Antibody Fv mutations against a bacterial DRTGG domain

The target is a bacterial DRTGG domain-containing protein. Its site combines a loop rich in charged residues, a largely hydrophobic strand and neighbouring helices.

Target sequence: MLLRDIVPLLDAVVLSGRRWLDIDIGRAFSSDLMSDVLAFSPEGTLLLTGLTNIQVVRTCEISGICAVLFVRGKVPGQQVIELAEQFNLPLLACNYSMFEASGRLFQSGVKGCR

Starting Fv: VH: QVQLVQSGAEVKKPGSSVKVSCKASGGSSRSDESSWVRQAPGQGLEWMGSIKPLVNKRNYAQKFQGRVTITADESTSTAYMELSSLRSEDTAVYYCARVDVYGFEHWGQGTLVTVSS VL: DIQMTQSPSSVSASVGDRVTITCRASQGIRKNLNWYQQKPGKAPKLLIYAADRLQSGVPSRFSGSGSGTDFTLTISSLQPEDFATYYCQQDFSLWTFGQGTKVEIK

Folding the sequences together gives this model.
């Protein structure tokens, strides 16, 4: 599914990175533990997280994460958004919990990471 | 459906300012971003600026930088565009629009601002 | 600033004609290109988003194509209600409209 199609699926908002909404999302990883993101997230994975600090974006750059979905209505600060833009990393947010957002994505055909 | 209702037409003198309001009502929206576009008589569409209150971000077209201020009041679902130091070439219809992943899906009815001596 | 150049500036056409309007971006914009229709005295109406996706409620005679720098809006069989001005818009980096293409009755 395309990143832009996640918006209506999760009643999400696009925080930044509108230019990348045509990327294809086949895999997702849901975690607040950045060491697990580094270890288990293949290149091109969508990250779901409740963390909004700068280290999320730095971890995504290293791991080749293609987009971030913040859960529980969390929105990062402007410094985080600016760094994500430098890394061409689109950021979305939704009000669902991590479990609910993950479940809806999985039911729509997005696969997990092992 | 979201509906956008703008404030009424205004006649202004050169050097003054105008503030146009845009109130959203009805329906649901997948975005909080509001955009402002103007159109001089017989001319094309010209993007002026936008506001995304959720991330406290404002962007202005270079042509309007320093003259335009865009604000939003979340409690009343109203966005505002203020243009200062008006000139006769600022005579135009001013539109607000809501921005989502589908572009400018919802537009206000437009507000005619006439700048004349 | 990404500049958007439409061609032609105007088209004189008859009901039933196939009309093609092009839009060129000054740099690559992927598929971040929207098309709008505007009738005199009315706000613009979104027709096509993401270069080739038809907005809900828009007739299937409208179609879009292209990616990168070159984009096309096609009206397969012009109807009386299609006489209007058409604008492209990039949404890759902020927002820029093309100068417009007026479709007039022949």
């Amino acid at each position: 599914m395309l990143l832009r199609d996640i918006v209506p699926l999760l009643d999400a908002v696009v925080l930044s990175g509108r230019r990348w909404l045509d990327i294809d999302i086949g895999r997702a990883f849901s975690s607040d533990l950045m060491s697990d993101v580094l270890a288990f997230s293949p290149e091109g994975t969508l990250l779901l997280t409740g963390l909004t600090n700068i280290q999320v974006v730095r971890t995504c750059e290293i791991s080749g994460i293609c987009a971030v979905l913040f859960v529980r209505g969390k929105v990062p600060g402007q410094q985080v958004i600016e760094l994500a833009e430098q890394f061409n990393l689109p950021l979305l947010a939704c009000n669902y919990s991590m479990f609910e957002a993950s479940g809806r994505l999985f039911q729509s055909g997005v696969k997990g990471c092992r | 459906q979201v509906q956008l209702v703008q404030s009424g037409a205004e006649v202004k003198k050169p050097g003054s300012s105008v503030k146009v309001s845009c109130k959203a009502s009805g329906g649901s929206s997948r975005s909080d971003e509001s955009s402002w576009v103007r159109q001089a008589p017989g001319q094309g569409l010209e993007w002026m600026g936008s506001i995304k209150p959720l991330v406290n971000k404002r962007n202005y077209a270079q042509k309007f930088q320093g003259r335009v201020t865009i604000t939003a009041d979340e409690s009343t679902s109203t966005a505002y565009m203020e243009l200062s130091s008006l000139r006769s070439e600022d005579t135009a219809v001013y539109y607000c629009a809501r921005v989502d992943v589908y572009g400018f899906e919802h537009w206000g009815q437009g507000t005619l601002v006439t700048v004349s001596s | 600033d990404i500049q958007m150049t439409q061609s032609p500036s105007s088209v004189s056409a008859s009901v039933g004609d196939r009309v093609t309007i092009t839009c060129r971006a000054s740099q690559g914009i992927r598929k971040n290109l929207n098309w709008y229709q505007q009738k005199p005295g009315k706000a613009p109406k979104l027709l096509i988003y993401a270069a080739d996706r038809l907005q809900s409620g828009v007739p299937s005679r409208f179609s879009g194509s292209g990616s990168g720098t070159d984009f096309t809006l096609t009206i397969s069989s012009l109807q009386p209600e299609d006489f209007a001005t058409y604008y492209c818009q990039q949404d890759f980096s902020l927002w820029t409209f093309g100068q417009g293409t007026k479709v007039e009755i022949k």

All structures and outcomes here come from computational prediction, not measurement, and real binding may differ. Antibody residues are marked heavy or light and numbered sequentially along each chain. Each candidate is compared with its parent, the best design so far.

Candidate 1, light Arg30Lys, is predicted to be very harmful. In the parent, this CDR-L1 arginine lies against target Trp20 and Asp22 and forms a salt bridge with the aspartate. With lysine, the antibody cannot be placed reliably on the target. Since the charge is preserved, the likely loss is arginine's reach or its flat guanidinium group, which suits both an aromatic ring and a carboxylate.

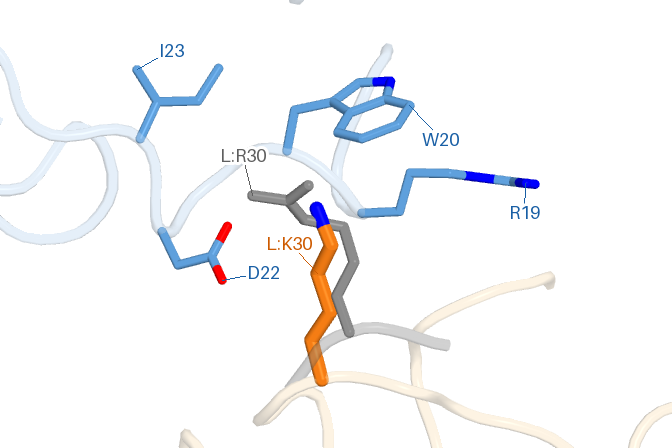
Light Arg30Lys near target Arg19, Trp20, Asp22 and Ile23, with the old side chain gray, the new one orange and target residues blue. Here and below, any dashes link polar atoms that lie close in one sampled model; only those that persist from model to model count as bonds in the text.

Candidate 2 carries light Phe92Leu, which is predicted to be harmless but no improvement. This CDR-L3 position still rests against target Arg19, though its backbone hydrogen bond goes. Light Asn32 and Asp91 lose packing, while heavy Tyr102 picks up target Arg4, Asp5 and Pro8. These shifts may offset each other. The parent stays.

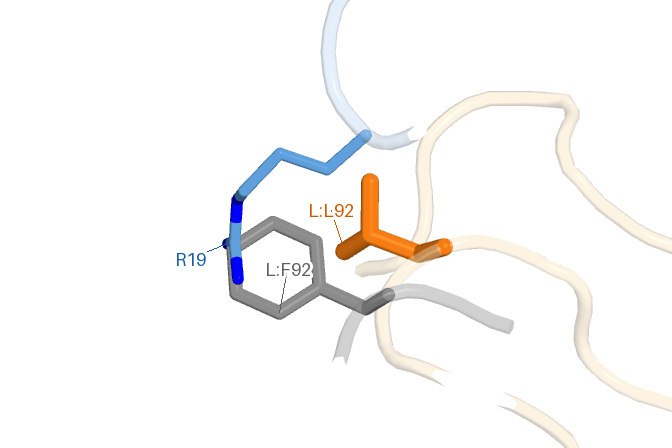
Light Phe92Leu beside target Arg19.

Candidate 3, light Trp95Tyr, is predicted to be helpful. The CDR-L3 tryptophan packs against target Arg18, whereas tyrosine only grazes it. A smaller ring might ease crowding, but the contacts alone do not explain the gain. This becomes the parent.

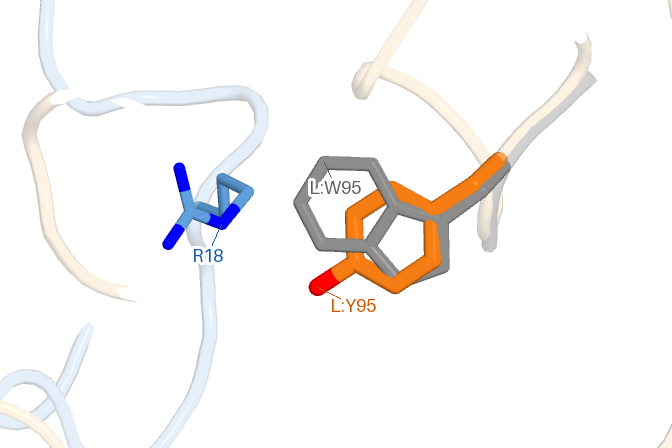
Light Trp95Tyr beside target Arg18.

For candidate 4, light Ala50Asp, the prediction is strongly harmful. The CDR-L2 alanine sits against target Arg4, and the mutant yields no dependable complex. An acid beside an arginine looks attractive, but this spot may lack the room or the access to water that a carboxylate needs. Alanine stays.

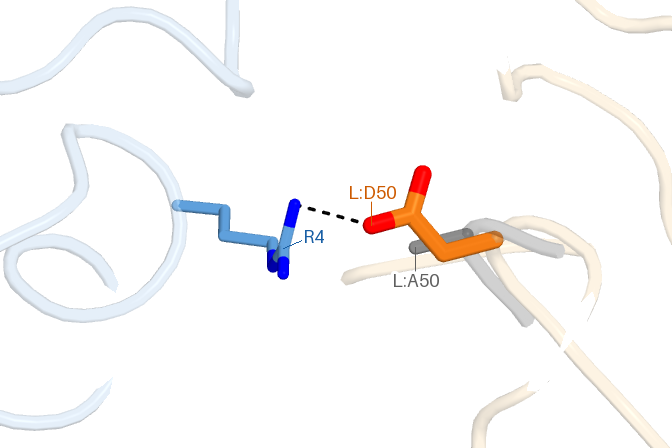
Light Ala50Asp beside target Arg4.

Candidate 5 makes heavy Ser29Gly and is predicted to be neutral. Neither residue at this CDR-H1 position keeps a consistent contact with the target, which fits the lack of effect. The mutation is not retained.

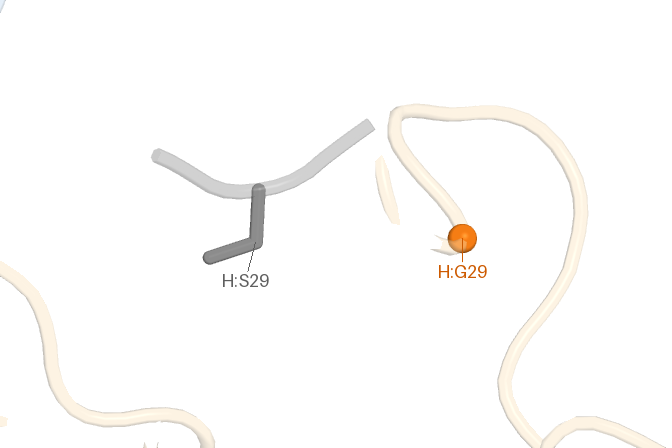
Heavy Ser29Gly, with the parent overlaid on the new pose and no target residue near enough to draw.

Candidate 6 combines heavy Asp32Trp + light Asp91Glu + light Phe92Tyr, a set predicted to be very harmful. In CDR-H1, heavy Trp32 covers target Val13, Val14 and Leu15, where aspartate hardly reached Val13, but heavy Val55 loses target Leu15. Light Glu91 keeps the salt bridge to target Arg18 without the earlier packing, and light Tyr92 preserves the contacts with target Arg19. The added bulk may disturb the existing fit, though no single mutation can be blamed. All are dropped.

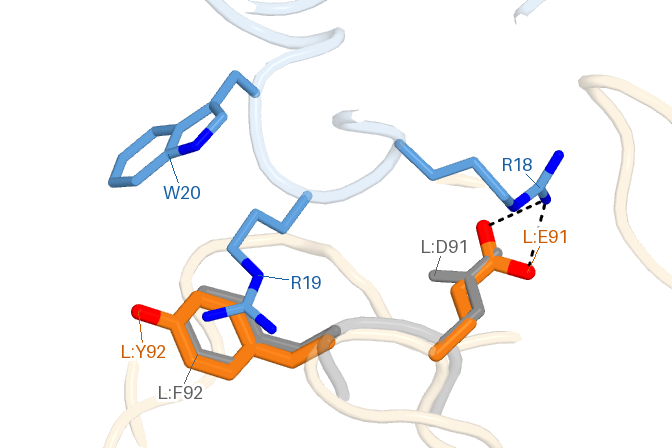
Light Phe92Tyr + light Asp91Glu with target Arg18, Arg19 and Trp20.

Candidate 7, light Arg53Tyr, is predicted to be harmful. The CDR-L2 arginine forms a salt bridge with target Asp5 and packs against target Arg4 despite their like charges. Tyrosine only skims target Leu2 and Arg4. Target Arg4 also loses its packing with light Ala50 and its hydrogen bond to the heavy Val101 backbone, although light Tyr95 gains packing on target Arg18. Relieving the repulsion apparently does not repay these losses, and arginine stays.

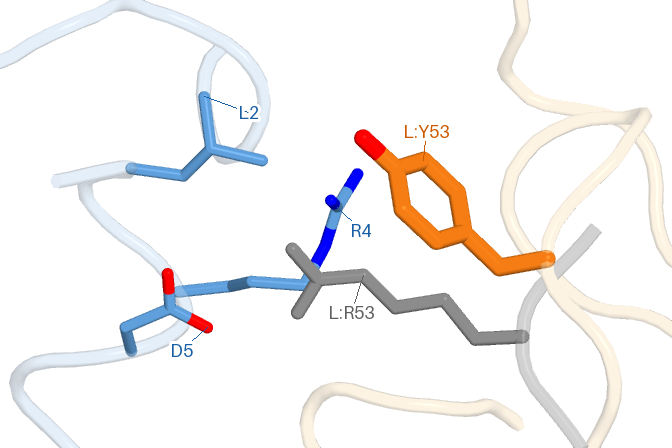
Light Arg53Tyr with target Leu2, Arg4 and Asp5.

Candidate 8 introduces heavy Val99Gln, with a severely harmful predicted effect. In CDR-H3, valine makes only marginal contact with target Arg18, while glutamine presses against it. Light Asp91 loses its salt bridge to that arginine, the heavy Val101 backbone switches its hydrogen bond from target Arg4 to Arg18, and heavy Val55 leaves target Leu15. The longer side chain seems to upset the arrangement around target Arg18. The parent is unchanged.

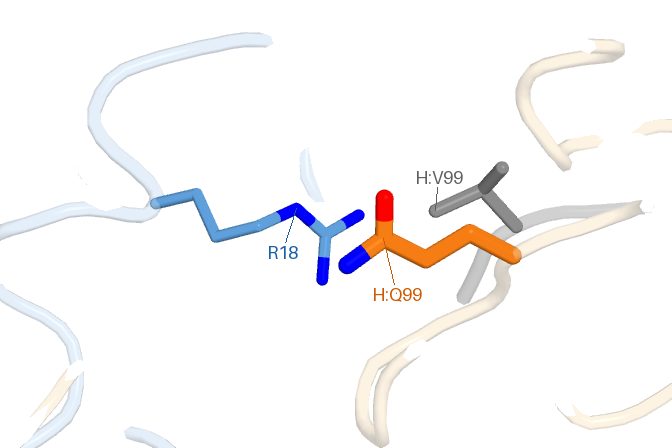
Heavy Val99Gln beside target Arg18.

In candidate 9, heavy Lys57Arg is predicted to be helpful. This CDR-H2 position keeps its salt bridge with target Glu85 and now also lies along target Gln78 and Ile81. Arginine's larger end group probably lets it cover more of the helix while still pairing with the acid. It is carried forward.

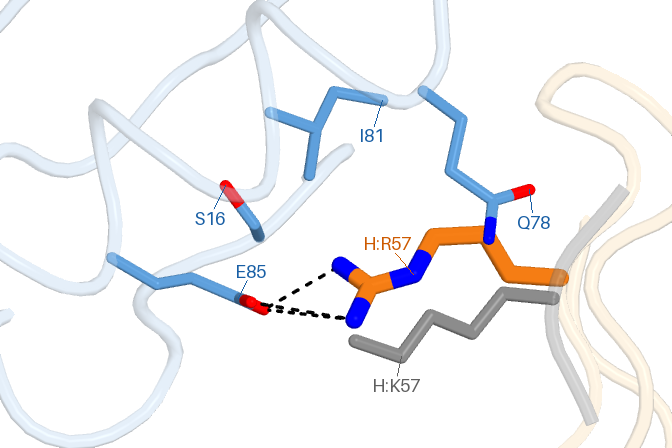
Heavy Lys57Arg with target Ser16, Gln78, Ile81 and Glu85.

Candidate 10 is light Phe92Tyr alone, predicted to be harmless with no clear gain. Both rings pack against target Arg19, and the backbone hydrogen bond persists. New hydrogen bonds join the heavy Asn56 backbone to target Gln78 and light Arg30 to the target Arg19 backbone, without evident benefit. Although the parent differs, this suggests that candidate 6 suffers from one or both of its other mutations. Phenylalanine stays.

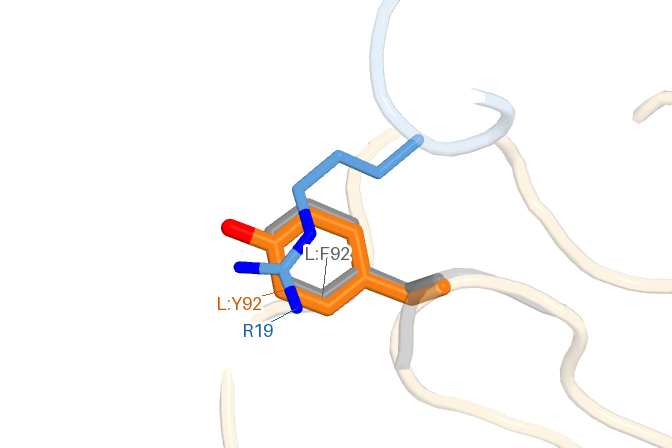
Light Phe92Tyr beside target Arg19.

Candidate 11, light Arg30Gly, is predicted to be highly harmful. Glycine has no side chain to lie on target Trp20 or pair with target Asp22, and no trustworthy binding arrangement emerges. Together with the lysine result, this points to arginine as a specific anchor. The parent stands.

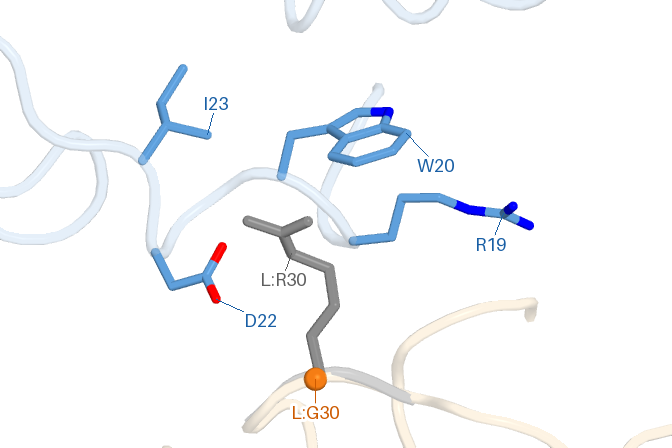
Light Arg30Gly overlaid on the parent's pose, with target Arg19, Trp20, Asp22 and Ile23.

Candidate 12 combines heavy Arg30Ser + heavy Asn56Asp + light Ser93Asp, a set predicted to be helpful. In CDR-H1, heavy Arg30 only brushes target Pro8, Ala12 and Val13, and serine still brushes the latter pair. In CDR-H2, heavy Asp56 replaces a faint contact with target Gln78 by a hydrogen bond from its own backbone. In CDR-L3, light Asp93 forms a salt bridge with target Arg19, which serine scarcely reached. Each mutation makes the antibody more negative, plausibly suiting this arginine-rich site, but their contributions cannot be separated. This becomes the parent.

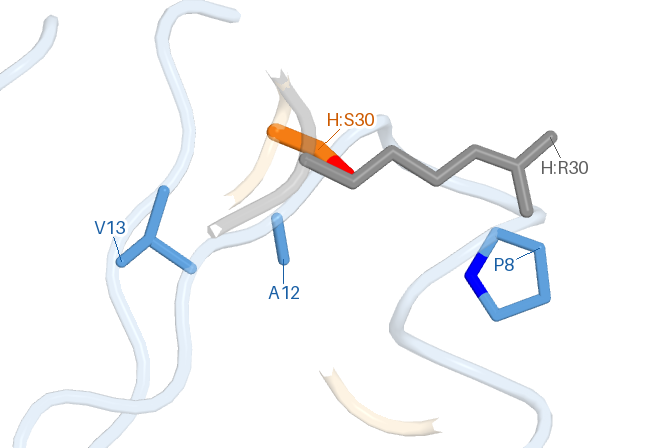
Heavy Arg30Ser with target Pro8, Ala12 and Val13.

Candidate 13 carries heavy Asp100His + light Phe92Asn + light Tyr95Phe and is predicted to be very harmful. In CDR-H3, heavy His100 keeps the backbone hydrogen bond to target Arg18 but gives up the negative charge. Light Asn92 keeps its backbone bond to target Arg19 but loses the packing, and light Phe95, like tyrosine, hardly meets target Arg18. Light Asn32 shifts its hydrogen bond from the backbone of target Arg18 to that of Arg19, and heavy Leu54 gains target Val13. The lost charge, packing or tyrosine hydroxyl could each matter. The set is dropped.

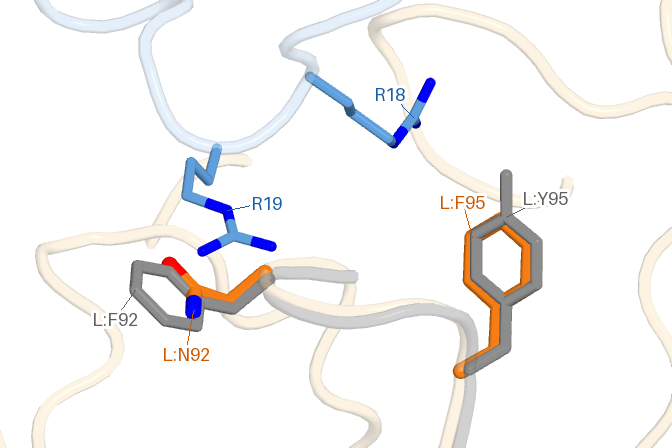
Light Phe92Asn + light Tyr95Phe with target Arg18 and Arg19.

For candidate 14, heavy Ser30Met + heavy Asp56Leu + light Arg30Gln, the predicted effect is strongly harmful. Heavy Met30 reaches further than serine, packing against target Val13, Ala93, Cys94 and Asn95, and some packing appears elsewhere. However, heavy Leu56 loses the backbone bond to target Gln78, and light Gln30 loses the bridge to target Asp22 and most contact with target Trp20. The light Arg53 bridge to target Asp5 also breaks, along with contacts of light Asn32 and Ala50. Earlier results make light Arg30Gln the main suspect, though it is not isolated here. The parent stays.

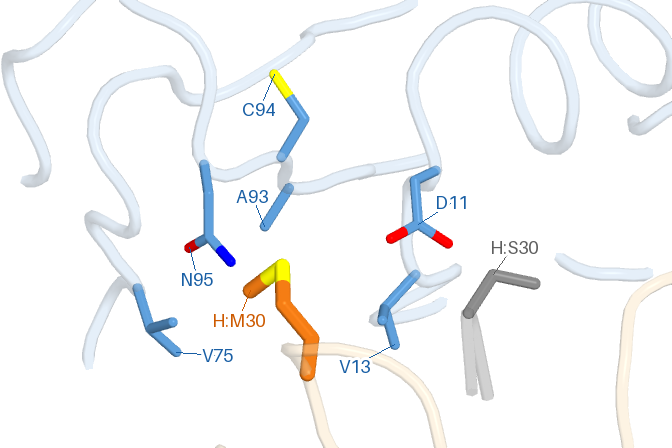
Heavy Ser30Met, with the parent overlaid on the new pose, near target Val13, Ala93, Cys94 and Asn95.

Candidate 15, heavy Tyr102Ser, is predicted to be harmless, leaving things about level. This CDR-H3 position trades a glancing contact with target Pro8 for one with target Arg18, so the ring appears to contribute little. The mutation is not kept.

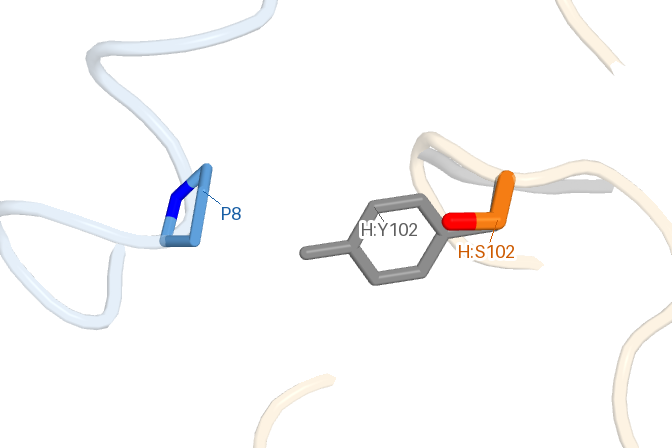
Heavy Tyr102Ser beside target Pro8.

The best design overall is candidate 12, which carries heavy Arg30Ser + heavy Asn56Asp + heavy Lys57Arg + light Ser93Asp + light Trp95Tyr. It is predicted to be far better than the start, and its interface is modelled with confidence.

Final Fv: VH: QVQLVQSGAEVKKPGSSVKVSCKASGGSSSSDESSWVRQAPGQGLEWMGSIKPLVDRRNYAQKFQGRVTITADESTSTAYMELSSLRSEDTAVYYCARVDVYGFEHWGQGTLVTVSS VL: DIQMTQSPSSVSASVGDRVTITCRASQGIRKNLNWYQQKPGKAPKLLIYAADRLQSGVPSRFSGSGSGTDFTLTISSLQPEDFATYYCQQDFDLYTFGQGTKVEIK

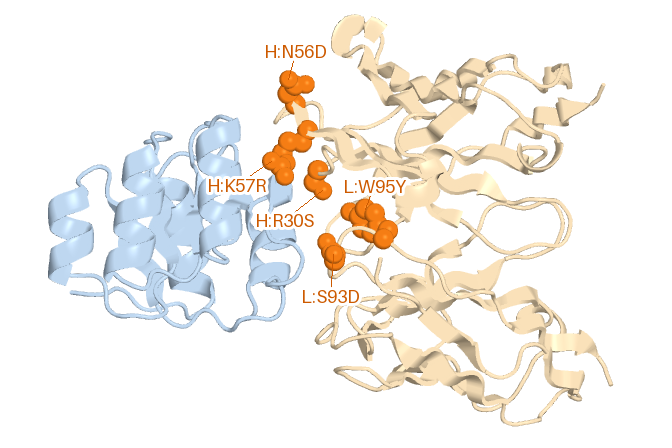
The final complex, with the target pale blue, the antibody pale orange and side chains that differ from the start as orange spheres.

Against this target, the predictions favor charges matched locally and supported by packing. Arginines face the target's acids: light Arg30 at Asp22 and neighbouring Trp20, light Arg53 at Asp5, and heavy Arg57 at Glu85 and along its helix. Aspartates face the target's loop arginines: light Asp91 at Arg18 and light Asp93 at Arg19. A sizeable hydrophobic or aromatic residue at light 92 covers target Arg19, with phenylalanine, leucine and tyrosine all serving, and light 95 does better with tyrosine than tryptophan. Heavy Leu54, Val55 and Val101 supply nonpolar packing against target Val75, Leu15, Ile81 and Val7.

The predictions disfavor replacing light Arg30, even with lysine, exchanging light Arg53 for tyrosine, or putting larger polar side chains at light Ala50 and heavy Val99. Extra hydrophobic contact from CDR-H1 does not rescue designs that give up established interactions elsewhere, so additions look most promising when they leave the existing salt bridges and their packing intact.